The target is Immunity protein 50 from Bacillales, possibly a single domain of it.

Target sequence: MFVMNLEDVNLEMDKINAYLRRCLWMDFEFCMMSAGQIVLSGSIDQSNEYAIDIVFDQPYFVSTLFLWHTDTSKVFIELASEDEEIEFNKKYRTEIGNYIFKINVEYFDRPPIFIAAKKISCIILDENPFREQ

Starting nanobody, numbered sequentially along the chain: EVQLVESGGGVVQPGRSLRLSCAASGFTFSKRIMHWVRQAPGKGLEWIGWIDSDSDTLYNPSLKSLVTISRDDSTNTLYLQMNSLRAEDTAIYYCARLRQGGLNNGGNYWGKGTLVTVSS

Predicted structure:
């Protein structure tokens, strides 16, 4: 049938948003595109290690920066509104089942990042990247 | 209040054509992407296609040669034309206003459906 149901998509987005809300900051980069996947990887500046991976499967469309700083006090990721979907489909003619994800970037004068894909996964690699040291 | 009411279903012989209608109210129909979806007995929902505000269409590839979606914004009516009907086209046909993610979305609006039975 179709891909990932909405409840599971919301669960993954909630995990991402909850994790990032408890972070002081997070720098994301566009890490990989291969084998029908896009990976966005987040880290803090004082570590080589990634703290979180966000994986999009079967991507249809991506508009993104290669590197950005995230305002973790705001919602990081949400689905496009119905009006945004209509505008998007006038340009890109997306089949149903491709969720349109909107990722908010810190600088308010930049357009949001849009990713259209069938699935999303949150992989938390470091539960507490800001442990005291 | 969003309402979608399908009509035009019934019993038809194989090989015949049928046009379904959907009367829309409670929203600005001319601005919305509208969908047709069907459900055969004992089967899951099968997306047929959508039509946008400029009457541009996109179809399920498996049905593309068999169906045509059109709209009349002056009467808030969505249409589905089906040709060369076969027994496997027996289904409840739904008019819908759907969010992009899929058929199981809390923000979706569905009609009650109209039954099409293709039988000799």
């Amino acid at each position: 049938m179709f891909v990932m149901n909405l409840e599971d998509v919301n669960l993954e987005m909630d995990k991402i948003n909850a994790y990032l809300r408890r972070c002081l900051w997070m720098d994301f980069e566009f890490c990989m595109m291969s084998a029908g996947q896009i990976v966005l990887s987040g880290s803090i500046d004082q570590s080589n290690e990634y703290a979180i991976d966000i994986v999009f499967d079967q991507p249809y469309f991506v508009s993104t920066l290669f590197l950005w700083h995230t305002d973790t006090s705001k919602v990081f990721i949400e689905l496009a509104s119905e009006d945004e979907e209509i505008e998007f489909n006038k340009k890109y003619r997306t089949e149903i089942g491709n969720y349109i994800f909107k990722i908010n970037v810190e600088y308010f004068d930049r357009p949001p990042i849009f990713i259209a894909a069938k699935k999303i996964s949150c992989i938390i690699l470091d539960e507490n990247p800001f442990r005291e040291q | 209040e969003v309402q979608l009411v399908e009509s035009g279903g019934g019993v038809v012989q194989p090989g015949r054509s049928l046009r379904l209608s959907c009367a829309a109210s409670g929203f600005t129909f001319s601005k919305r992407i509208m969908h047709w979806v069907r459900q055969a007995p004992g089967k899951g929902l099968e997306w047929i296609g959508w039509i946008d505000s400029d009457s541009d269409t996109l179809y399920n590839p498996s049905l593309k040669s068999l169906v045509t979606i059109s709209r009349d914004d002056s009467t808030n009516t969505l249409y589905l034309q089906m040709n060369s009907l076969r027994a496997e086209d027996t289904a409840i046909y739904y008019c819908a206003r759907l969010r992009q993610g899929g058929l199981n979305n809390g923000g979706n609006y569905w009609g009650k459906g109209t039954l099409v039975t293709v039988s000799s």

Every structure and binding outcome described here was computed, and none was measured.

The first mutant was G106V, in the binder's CDR3, where Gly106 only grazed target Leu6. The change was expected to help and entered the parent sequence. Val106 was just as marginal a contact, but binder Gln100 gained a hydrogen bond to the backbone of target Asn98. Replacing a flexible glycine may have steadied the loop.

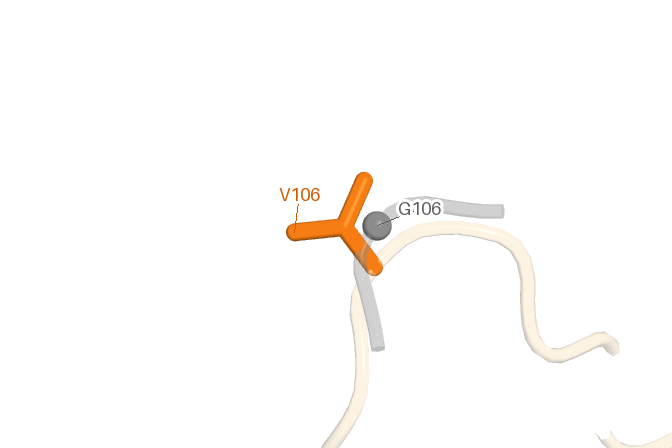
G106V, with the old residue in gray and the new in orange; target residues, blue in these close-ups, are too distant to appear here. Only one of the repeated predictions is pictured each time, with dashes for its possible hydrogen bonds; the text follows the consensus of the predictions, so the two can differ.

R32T+I33V+R99I altered CDR1 and CDR3 together. Binder Arg32 had formed salt bridges with target Glu82 and Asp83, Ile33 had rested against target Ile86 and Asn89, and Arg99 had paired with target Glu85 while hydrogen bonding to the Ala80 backbone. By the model, this mutant was far less likely to bind, and it was dropped. It could not be placed reliably on the target. Removing two arginines from an acidic patch was a plausible cause, although no change was isolated.

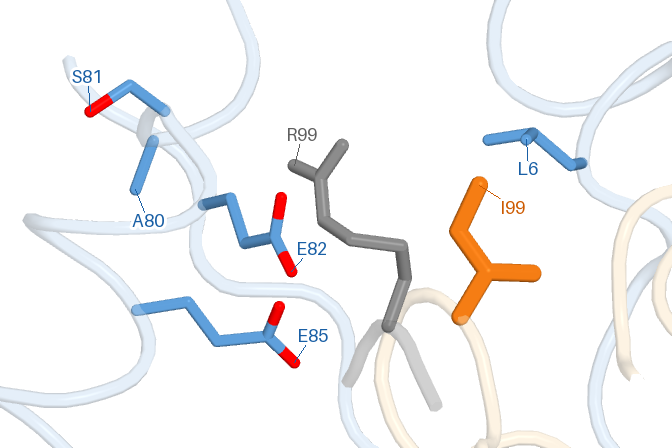
R99I, with target Leu6, Ala80, Ser81, Glu82 and Glu85.

R32N+D52Y replaced the same Arg32, along with Asp52 in CDR2, which lay just within reach of target Lys90. The pair was predicted to destabilize the complex severely and was not kept. With no dependable binding geometry, lost salt bridges at position 32 could not be distinguished from possible crowding by the binder's new tyrosine.

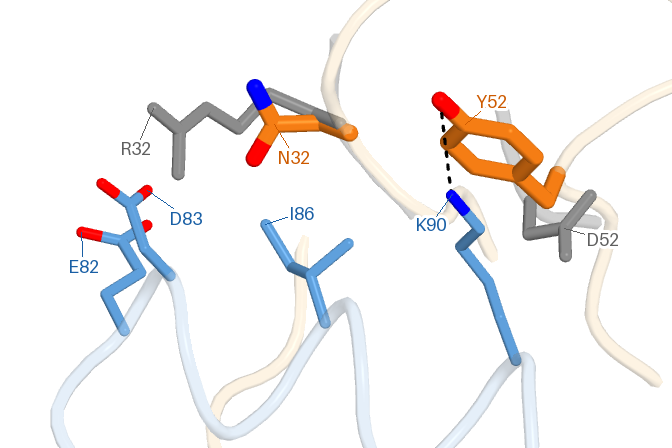
R32N+D52Y, with target Glu82, Asp83, Ile86 and Lys90.

In W50Y+R99W+N105V, the binder exchanged Trp50, which lay against target Asn89 and Arg93 and hydrogen bonded to the Thr94 backbone; Arg99, the partner of target Glu85; and Asn105, which touched target Leu6. The combination was predicted to be strongly deleterious, so the parent sequence stood. No trustworthy pose emerged. Tryptophan could not reproduce the salt bridge of Arg99, but either accompanying change might also have mattered.

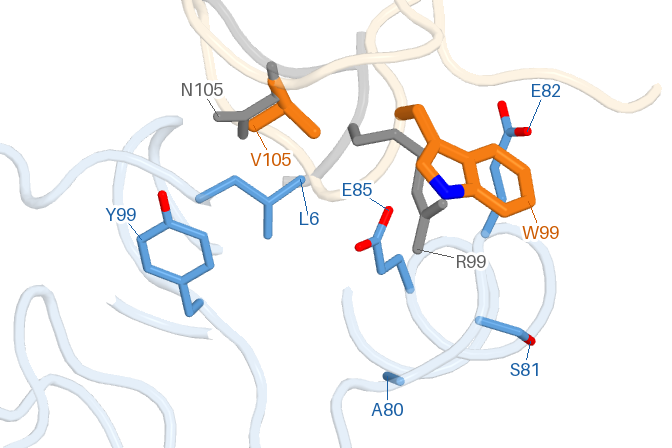
R99W+N105V, overlaid on the parent's pose, with target Leu6, Ala80, Glu82, Glu85 and Tyr99.

R32Y+S53D+G102D made a change in each CDR. Binder Arg32 had bridged to target Glu82 and Asp83 and leaned on Ile86, whereas Ser53 only brushed target Lys90, and Gly102 target Ile96 and Gly97. This mutant was predicted to stabilize the complex and became the parent sequence. Tyr32 lay against target Glu82 and Ile86, Asp53 formed a salt bridge with target Lys90, and Asp102 reached target Val3. Binder His35 and Gln100 also met target Ile96, although Gln100 lost a main-chain hydrogen bond to target Gly97. The salt bridges at position 32 thus appeared dispensable here, perhaps because an aromatic ring covered the helix well, but the credit could not be divided among the changes.

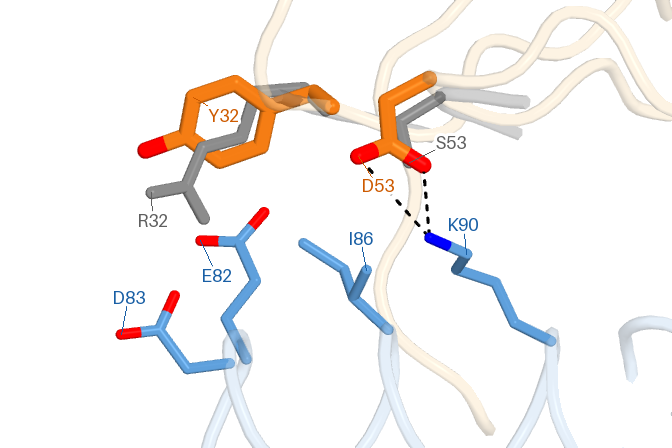
R32Y+S53D, with target Glu82, Asp83, Ile86 and Lys90.

I33L moved the branch point of a CDR1 side chain that sat against target Ile86. It was predicted to be neutral, and Ile33 stayed. Leu33 touched target Asn89 and Lys90 as well as Ile86, yet either aliphatic residue seemed to cover this helix adequately.

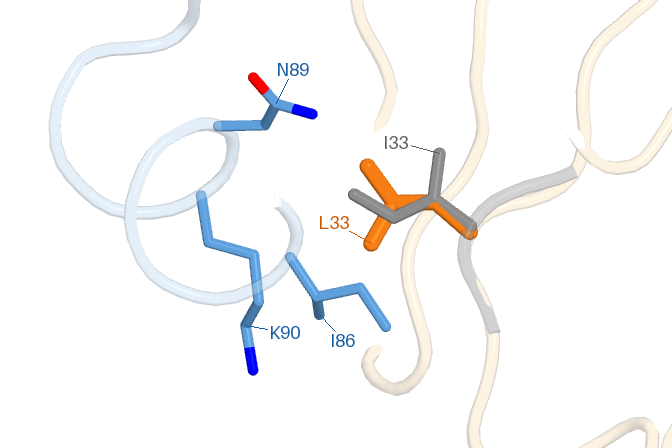
I33L, with target Ile86, Asn89 and Lys90.

T57W+Q100Y+N105A replaced three polar binder residues. Thr57 had hydrogen bonded through its backbone to target Arg93. Gln100 had nestled among target Glu85, Ile96 and Ile100, bonding to Asn89 and the backbones of Glu95, Gly97 and Asn98. Asn105 had bonded to target Tyr99 and the Leu6 backbone. The changes were expected to hurt greatly and were discarded. Trp57 preserved the backbone bond, but Tyr100 lay against target Leu6, Leu79 and Tyr99 without the glutamine's side-chain network, and Ala105 scarcely reached target Leu6. The lost CDR3 hydrogen bonds offered the likeliest explanation.

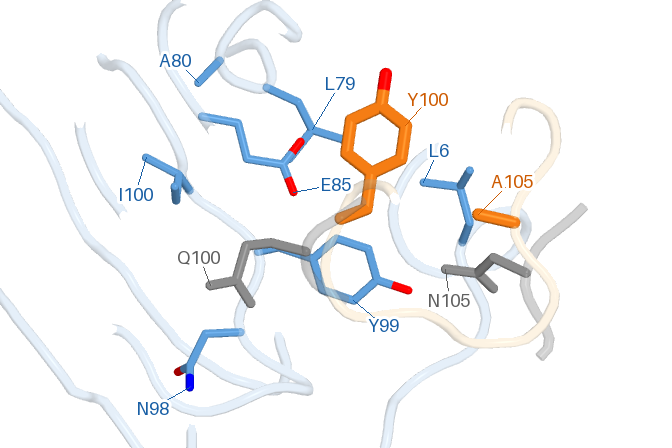
Q100Y+N105A, with target Leu6, Leu79, Glu85, Asn98, Tyr99 and Ile100.

N105F changed only the binder asparagine that bonded to target Leu6 and Tyr99. The model made this mutant much less likely to bind, and Asn105 was retained. Phe105 still touched target Leu6 but made neither hydrogen bond, while binder Gln100 traded its bonds to target Asn89 and Glu95 for others to Ala80 and Glu85. The ring probably disturbed the seating of the wider loop.

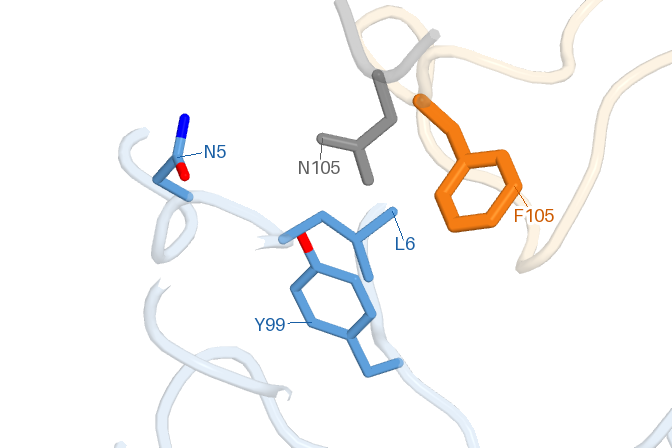
N105F, with target Asn5, Leu6 and Tyr99.

D102T put threonine in place of the CDR3 aspartate that contacted target Val3. A large destabilization of the complex was predicted, leaving the parent sequence as it was. Thr102 lay against target Tyr99 instead, and binder Gln100 lost its contact with target Ile96 and its bond to the Gly97 backbone. Aspartate may have supported a loop shape that the neutral, beta-branched threonine did not.

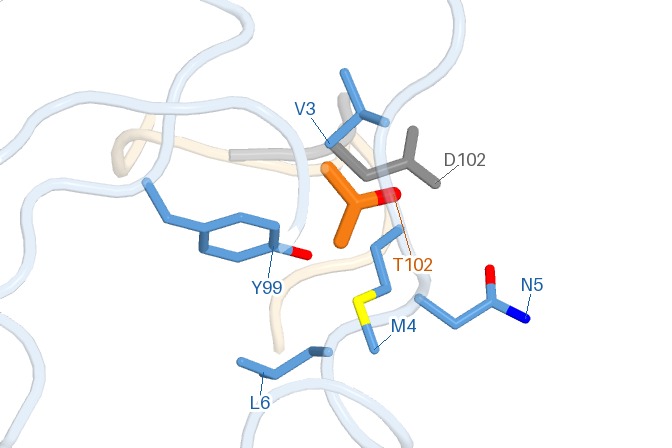
D102T, with target Val3, Met4, Asn5, Leu6 and Tyr99.

Y32R+L103K introduced positive charges where binder Tyr32 had covered target Glu82 and Ile86, and where Leu103 in CDR3 had met target Ile96. Predicted to be highly deleterious, the mutant was set aside. The model found no convincing arrangement for it. Since earlier parents had accommodated Arg32, suspicion fell on placing lysine beside a hydrophobic isoleucine, though L103K was never tried alone.

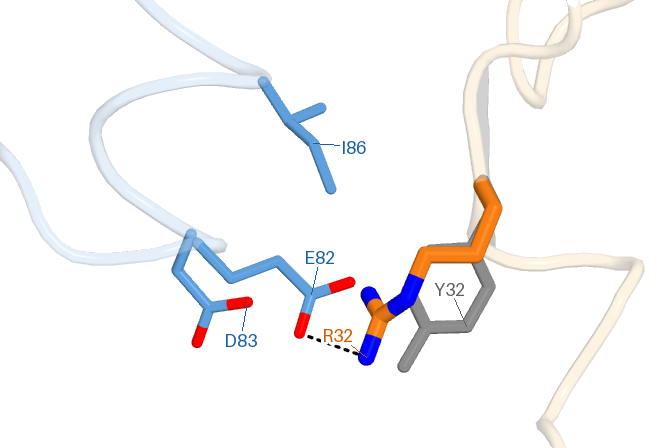
Y32R, with target Glu82, Asp83 and Ile86.

D53S+V106P replaced binder Asp53, which had paired with target Lys90, and Val106, which had no consistent target contact. The pair was predicted to be beneficial, and both changes passed into the parent sequence. Ser53 and Pro106 only skimmed target Lys90 and Leu6, respectively. Binder Gln100, however, settled against target Asn89 and Asn98, and Asp102 against target Asn5, while a few contacts elsewhere lapsed. Proline may have stiffened CDR3 favorably, but its effect was not separated from that of the serine.

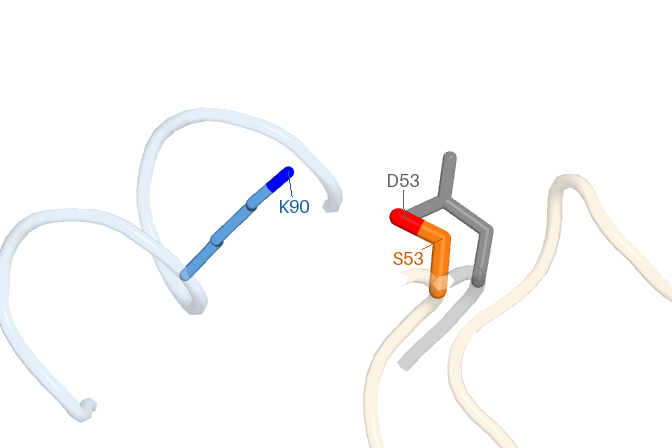
D53S, with target Lys90.

Q100L substituted leucine for the binder glutamine that hydrogen bonded to target Asn89 and the backbones of Glu95, Gly97 and Asn98. This was expected to hurt badly, and Gln100 remained. Leu100 kept the main-chain bond to target Glu85 and fitted against Glu85, Thr94 and Ile100, but the other hydrogen bonds vanished. Filling the site was apparently insufficient when its polar groups lacked a partner.

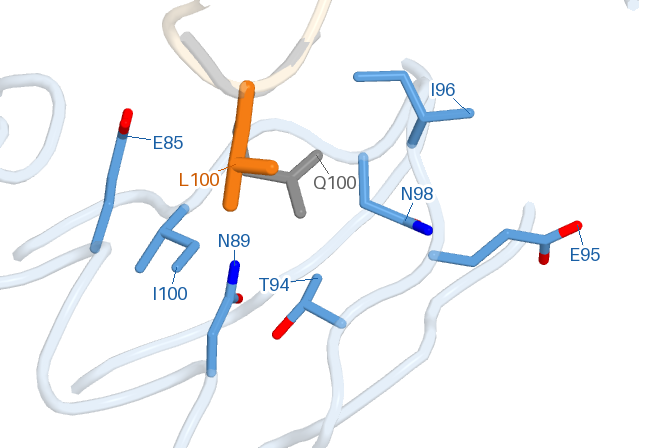
Q100L, with target Glu85, Asn89, Thr94, Glu95, Ile96, Asn98 and Ile100.

L103F enlarged the binder side chain resting on target Ile96. The mutant was about as likely to bind as its parent, by the model, so Leu103 was kept. Phe103 made the same contact, and its CDR3 neighbors picked up contacts with target Val3 and Leu6. Hydrophobic character seemed to matter more here than exact shape.

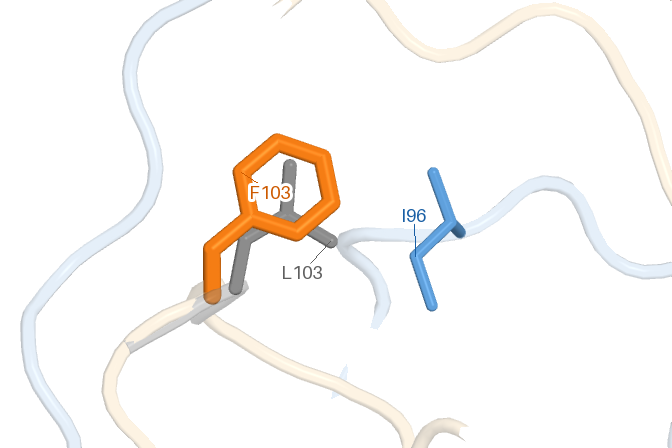
L103F, with target Ile96.

Y32D exchanged the CDR1 ring lying on target Glu82 and Ile86 for a short acidic side chain. The change was predicted to destabilize the complex and was not adopted. Asp32 lost that packing and brought its negative charge close to target Glu82, which probably added repulsion.

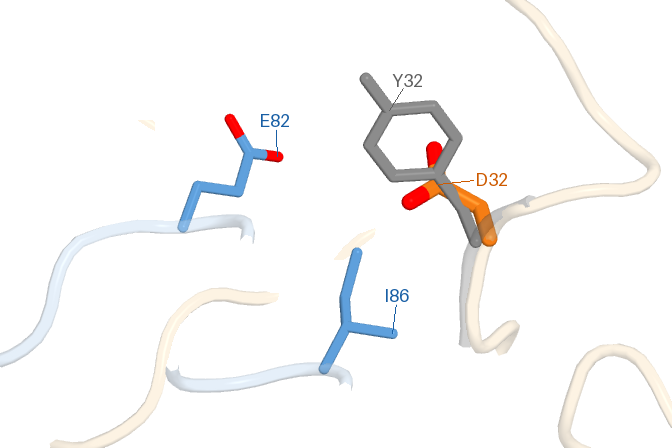
Y32D, with target Glu82 and Ile86.

D102Y replaced the binder aspartate that now touched target Asn5 and bonded through its backbone to target Tyr99. The prediction was strongly deleterious, and Asp102 stayed. Tyr102 turned toward target Ile96 and Gly97, and hydrogen bonds were lost between binder Gln100 and target Asn89 and between binder Arg99 and target Ala80. As with threonine, the disturbance seemed to spread along CDR3.

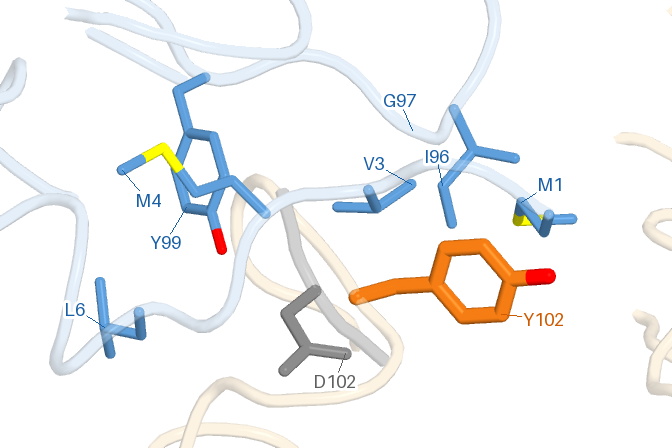
D102Y, with target Met1, Val3, Met4, Leu6, Ile96, Gly97 and Tyr99.

The best design overall was the parent sequence left by D53S+V106P. It differed from the start by R32Y+G102D+G106P, had a confidently predicted interface, and was far more likely to bind, by the model.

Final sequence: EVQLVESGGGVVQPGRSLRLSCAASGFTFSKYIMHWVRQAPGKGLEWIGWIDSDSDTLYNPSLKSLVTISRDDSTNTLYLQMNSLRAEDTAIYYCARLRQGDLNNPGNYWGKGTLVTVSS

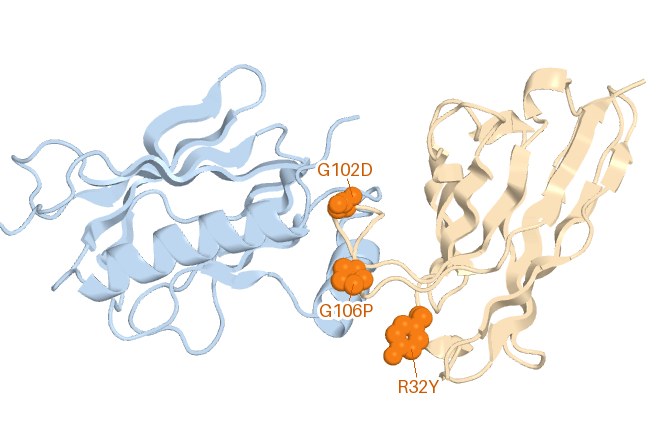
The whole final complex, with the target in pale blue, the binder in pale orange and side chains that differ from the start as orange spheres.

The predictions favored a binder centered on Gln100, whose amide linked target Asn89 to the backbone of the loop from Glu95 to Asn98. Around it they favored Asp102, a small polar Asn105, and leucine or phenylalanine at 103 against target Ile96, with Pro106 possibly holding CDR3 in shape. Along the target helix, the preferred design offered Tyr32 and an aliphatic residue at 33 to Ile86, Arg97 and Arg99 to Glu82 and Glu85, and Asp54 to Lys90. Binder Trp47, Trp50, Leu58 and Leu98 covered the target stretch from Arg93 to Ile96, although neither these nor Asp54, Arg97 and Arg99 were varied alone. The predictions argued against an acid at binder position 32, leucine or tyrosine at 100, threonine or tyrosine at 102, and phenylalanine at 105. Less certainly, because the evidence came from combined changes, they also disfavored removing Arg99 or placing a positive charge at 103.